User: How can a small binder grip a site where greasy side chains lie among charged residues and exposed backbone, whose polar groups need new partners once water is displaced? The target is a Holliday junction endonuclease from Streptosporangiales.

Target sequence: MNAVGLDLSLTATGIAPVSGVTLTVQPGKGLRGAARLAEMREGILTITTAGGVPDVVAIEGPAYSRALGAGHHEAAGLWWQVVCALHTAGIPYAVVTPSTLKKYATGRGNATKADMRVALLQRTGLDLRDDNQVDAWWLRCAALDSVCEAPVALPKAQRDALSKVEWPKAGA

Starting 79-residue minibinder: MEEELREAARKLEEIHERYPEEERQEPLFALLEEFLEAVPPGMREEARRRGRRQIRFTLRGNTPEQILAIFRNLVNFVQ

Expert: It has to cover the nonpolar surface while satisfying the polar groups. All structures and binding effects here are computed, with no assay behind them. Each variant edits the reference, meaning the best binder so far, initially the starting sequence.

User: In what direction, if any, would Q66→L/N73→Y move binding?

Expert: Sharply downward, by prediction. In the reference, Q66 hydrogen-bonds to target Q133 and N73 rests against target A50. Leucine cannot make that bond, but the variant has no reliable pose to show which edit hurts.

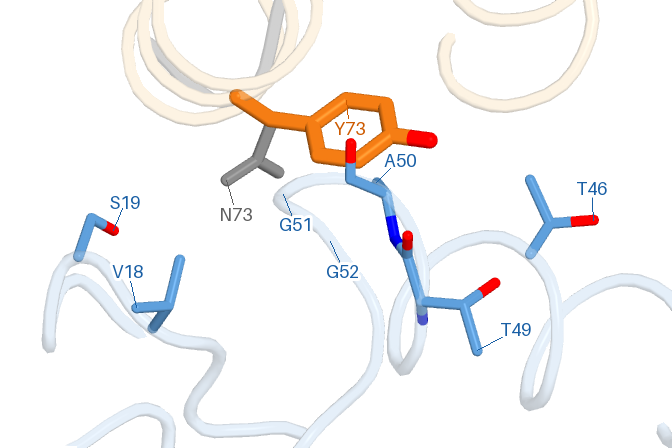
N73→Y overlaid on the reference pose near target S19, A50 and G51, with the old side chain gray, the new one orange and target residues blue. In every panel, a dashed line is a polar contact in that particular model; the text counts only contacts that most of the models share.

User: Predict the consequence of R60→S/G61→Q for target engagement.

Expert: Probably weaker engagement. In this binder loop, serine keeps a hydrogen bond to target Q26 but loses arginine's reach to target K29 and the P27 backbone. Q61 lies against target T24 and Q26, apparently without compensating.

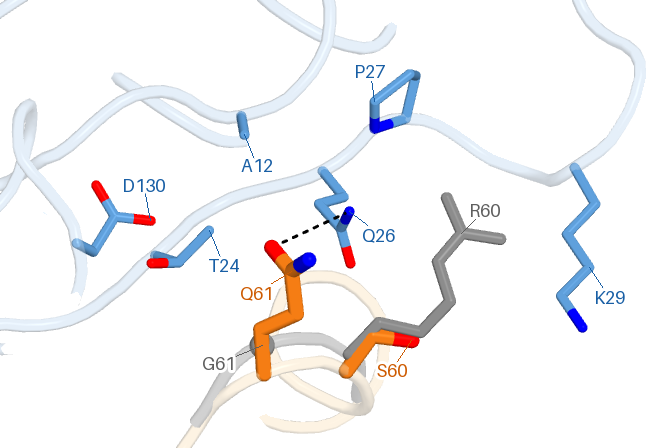
R60→S/G61→Q beside target T24, Q26, P27 and K29.

User: Classify the effect of F57→K/R60→D on affinity: enhancing, neutral or detrimental?

Expert: Strongly detrimental in the prediction. F57, on binder helix 3, normally covers target E39, E42, G43 and T46. No dependable pose emerges, though losing both that ring and arginine's reach is a plausible cause.

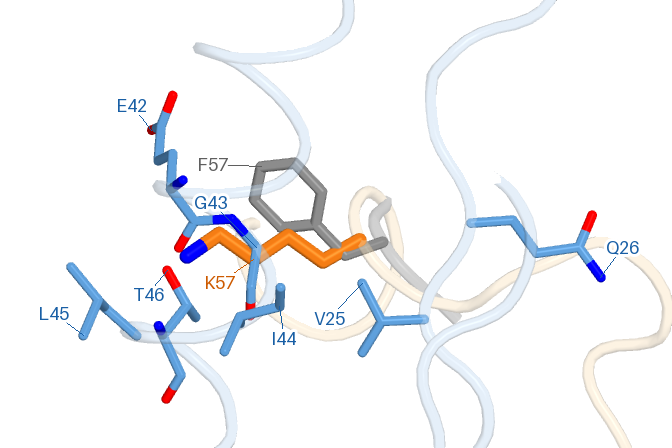
F57→K overlaid on the reference pose near target E42, G43 and T46.

User: Following F57→L/N62→H, how does the binder compare with the reference?

Expert: It is predicted to bind far worse. The binder's loop residue N62 normally hydrogen-bonds to target Q133 and the T24 backbone. Leucine may cover the target helix less well than a flat ring, but the variant's placement is uncertain and the edits cannot be separated.

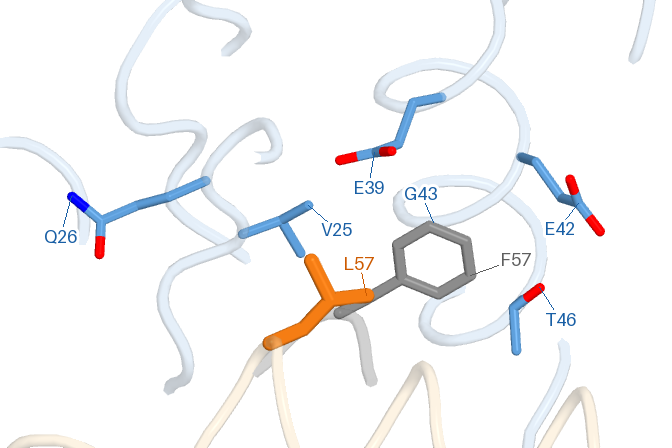
F57→L near target E39, E42, G43 and T46.

User: Is the F57→S/R60→S variant predicted to bind more strongly?

Expert: No, it appears to bind more weakly. S57 makes a backbone hydrogen bond with target Q26 but gives up the ring's packing, while S60 only grazes the target. Binder R56 also loses its salt bridge to target E42, and new contacts from binder Q66 to target T22 seem insufficient.

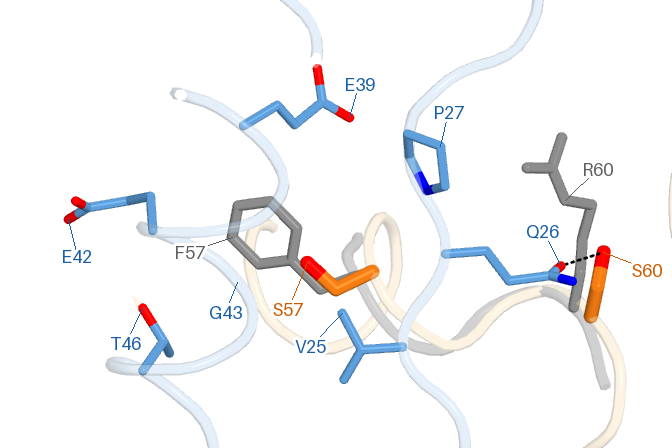
F57→S/R60→S near target Q26, P27, E42 and G43.

User: Which way, if any, would T58→F/R60→I move binding?

Expert: Steeply downward, in the model. F58 meets the same target residues as threonine, L23 and I47, while I60 touches target Q26 without arginine's hydrogen bonds. Binder Q54 and A69 lose contacts too, suggesting that the added bulk may disturb the fit.

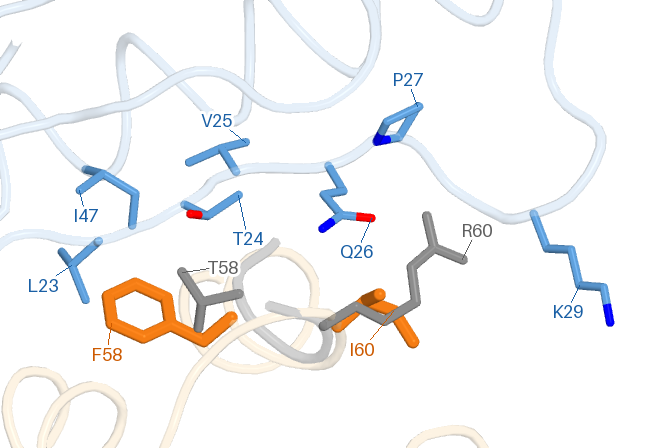
T58→F/R60→I near target L23, Q26, K29 and I47.

User: Predict what F57→I/Q66→K does to engagement.

Expert: Probably much weaker engagement. I57 contacts target V25 and G43, leaving E39, E42 and T46, and the binder's R56 salt bridge disappears. K66 hydrogen-bonds to target T22 and Q133, so lost helix coverage seems the likelier cause.

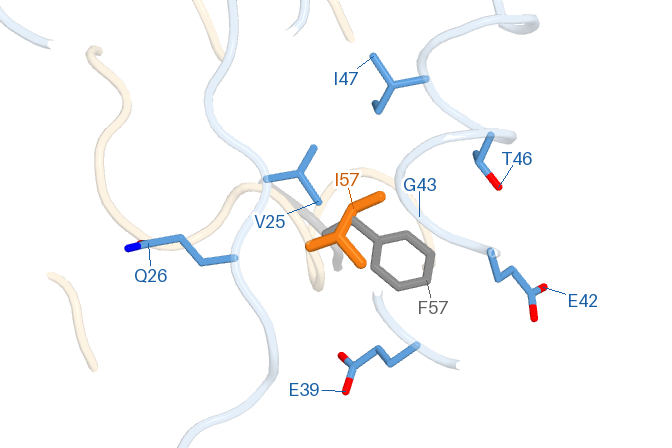
F57→I near target V25, E42, G43 and T46.

User: Is F57→T/Q66→L enhancing, neutral or detrimental for affinity?

Expert: Severely detrimental, as computed. Threonine lacks the ring's breadth, and leucine cannot hydrogen-bond to target Q133. Either could matter, but there is no trustworthy pose to check.

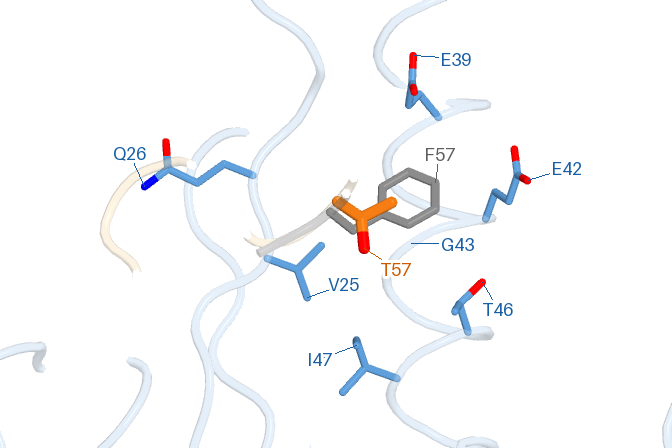
F57→T overlaid on the reference pose near target E39, E42 and G43.

User: After R60→L/Q66→F, how does binding compare with the reference?

Expert: It is expected to be far worse. Both edits remove hydrogen-bonding side chains, which may leave target Q26, P27 and Q133 without partners. The new contacts cannot be assigned reliably.

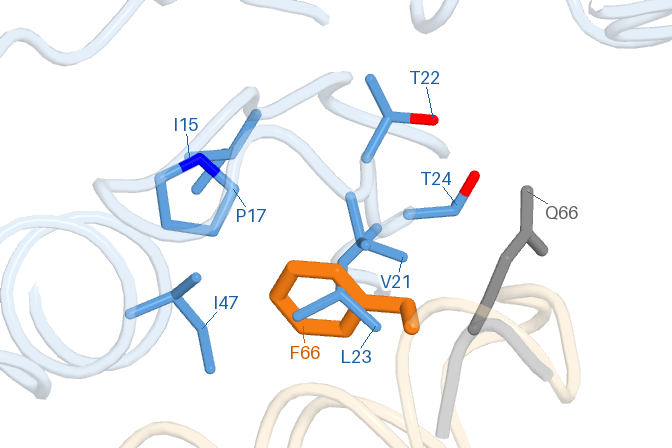
Q66→F overlaid on the reference pose near target V21, T22 and L23.

User: Is the R53→K/N62→H/A69→S variant predicted to bind more strongly?

Expert: Yes, it appears to, and it becomes the reference. K53 keeps the salt bridge to target E42, H62 the bond to the target T24 backbone, and S69 the contact with target V21. Each sheds a contact, but binder Q66 gains a hydrogen bond to the target T22 backbone, and binder N73 one to target S19. Those gains may explain the result, though no single edit can be credited. Histidine's tolerance here also casts suspicion on leucine in F57→L/N62→H.

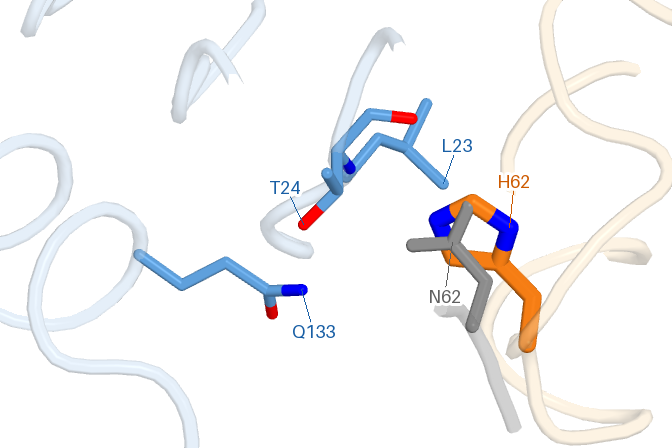
N62→H beside target L23, T24 and Q133.

User: In what direction, if any, would E22→D/L59→Y move binding?

Expert: Upward, by prediction, so both edits carry forward. Neither binder loop position touches the target steadily, before or after. Elsewhere, binder R56 gains a salt bridge to target E39 and binder Q66 meets target L23, while binder R50 and N73 lose hydrogen bonds. The contacts do not clearly explain the gain.

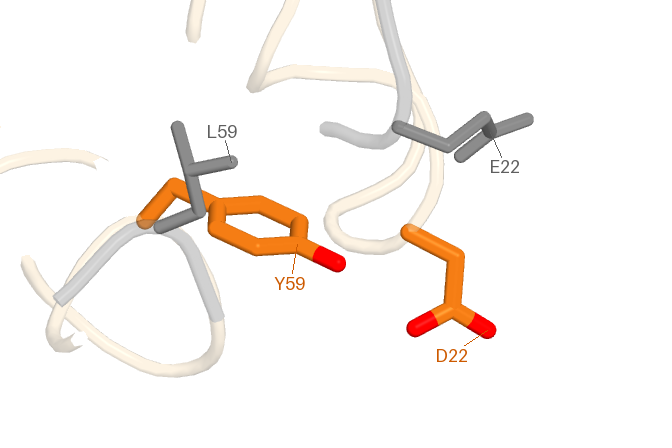
E22→D/L59→Y, with no target residue close enough to draw.

User: Predict the consequence of T58→W/H62→M/E65→I for engagement.

Expert: Probably far weaker engagement. In the reference, T58 sits against target I47, H62 bonds to the target T24 backbone, and E65 is peripheral. Tryptophan may crowd its site and methionine lacks a side-chain donor, but the pose is too uncertain to tell.

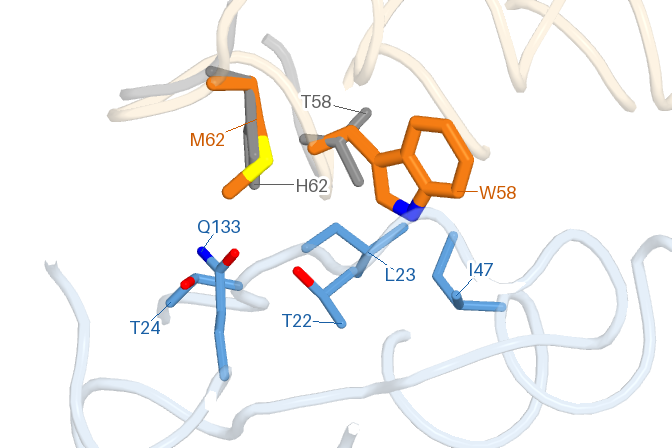
T58→W/H62→M near target L23, T24 and I47.

User: Classify H62→N/N73→F for affinity: enhancing, neutral or detrimental?

Expert: Enhancing, as modelled, making this the new reference. N62 keeps the bond to target T24 and regains the one to Q133, as suits an amide that can both donate and accept. On binder helix 4, F73 spreads across target P17, S19, A50 and G51, where asparagine reaches only A50. Both the added bond and the buried surface plausibly help.

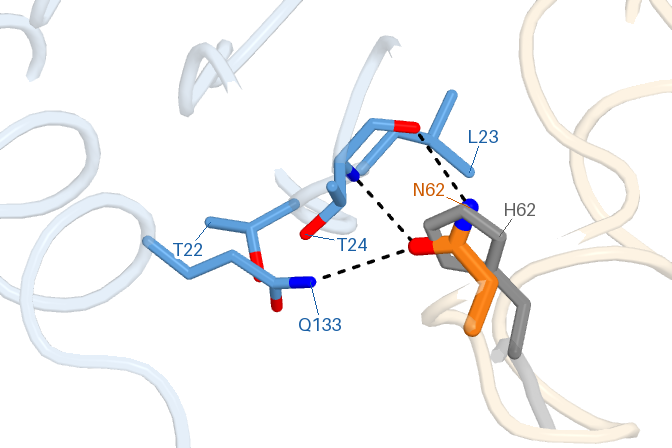
H62→N beside target L23, T24 and Q133.

User: Following K53→Y/N62→T, how does the binder compare with the reference?

Expert: It is predicted to bind worse. Y53 replaces the salt bridge to target E42 with a hydrogen bond. T62 still touches target L23 but loses the bonds to T24 and Q133, perhaps because it is too short. New backbone hydrogen bonds from binder R60 and G61 apparently fall short.

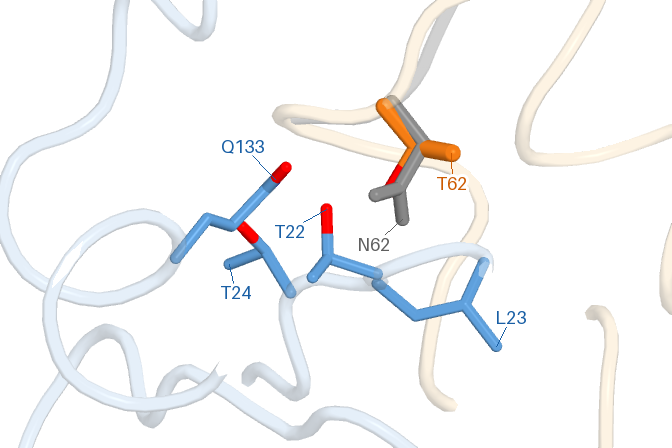
N62→T beside target L23, T24 and Q133.

User: Is the R56→K/F57→Y/Q66→Y variant predicted to bind more strongly?

Expert: No, it appears to bind much more weakly. K56 loses the salt bridges to target E39 and E42, and Y66 lies on target V21 and L23 without bonding to T22 or Q133. Y57 still covers the target helix but loses its backbone bond to target Q26. The combined polar losses are a likely cause.

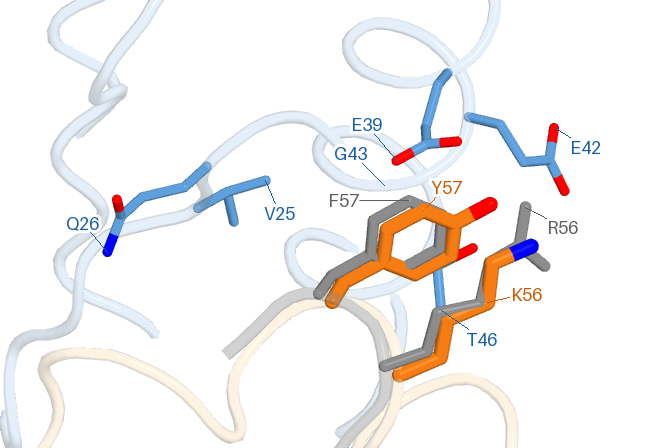
R56→K/F57→Y near target Q26, E39, E42 and G43.

User: Which way, if any, would F57→S/R60→F/S69→V move binding?

Expert: Far downward, according to the prediction. The edits remove the ring over target G43 and arginine's bonding groups near target Q26 and P27, and alter the residue facing target V21. Without a credible pose, their shares remain unknown.

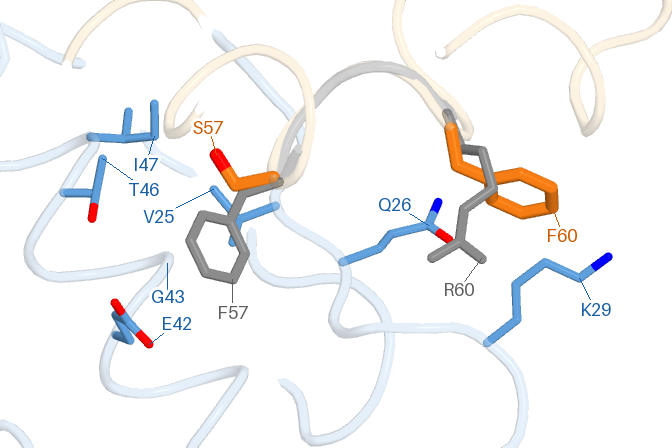
F57→S/R60→F overlaid on the reference pose near target Q26, K29, E42 and G43.

User: Which design comes out best, and what does this target want?

Expert: The best carries E22→D/R53→K/L59→Y/A69→S/N73→F, with position 62 back at asparagine, and is predicted to bind far better than the start.

Its sequence: MEEELREAARKLEEIHERYPEDERQEPLFALLEEFLEAVPPGMREEARRRGRKQIRFTYRGNTPEQILSIFRFLVNFVQ

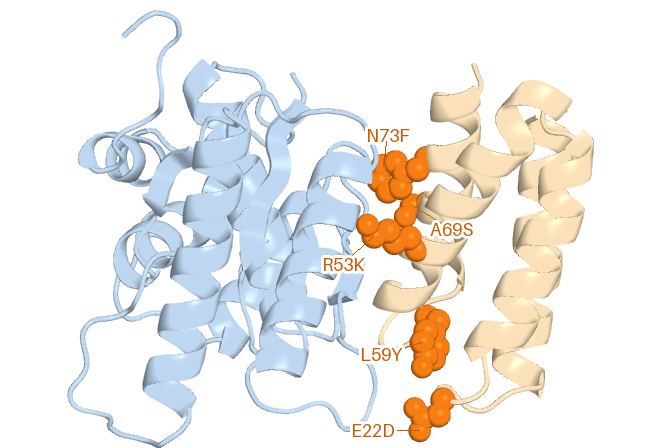
The whole final complex, with the target pale blue, the binder pale orange and side chains that differ from the start as orange spheres.

The predictions favor binder F57 lying over the target helix at G43, with positive side chains at binder 53 and 56 to meet target E42 and E39. They favor a second ring, binder F73, over target P17 and A50, and compact binder T58 against target I47.

Along the target's strand and loops they favor polar partners: binder R60 for target Q26 and P27, binder N62 for target T24 and Q133, and binder Q66 for target T22 and Q133. Binder D22 also pairs with target K29 in the final model.

They disfavor variants that replace F57, R60 or Q66, or put a large aromatic at 58. Since every variant combines edits, these preferences for single positions remain inferences.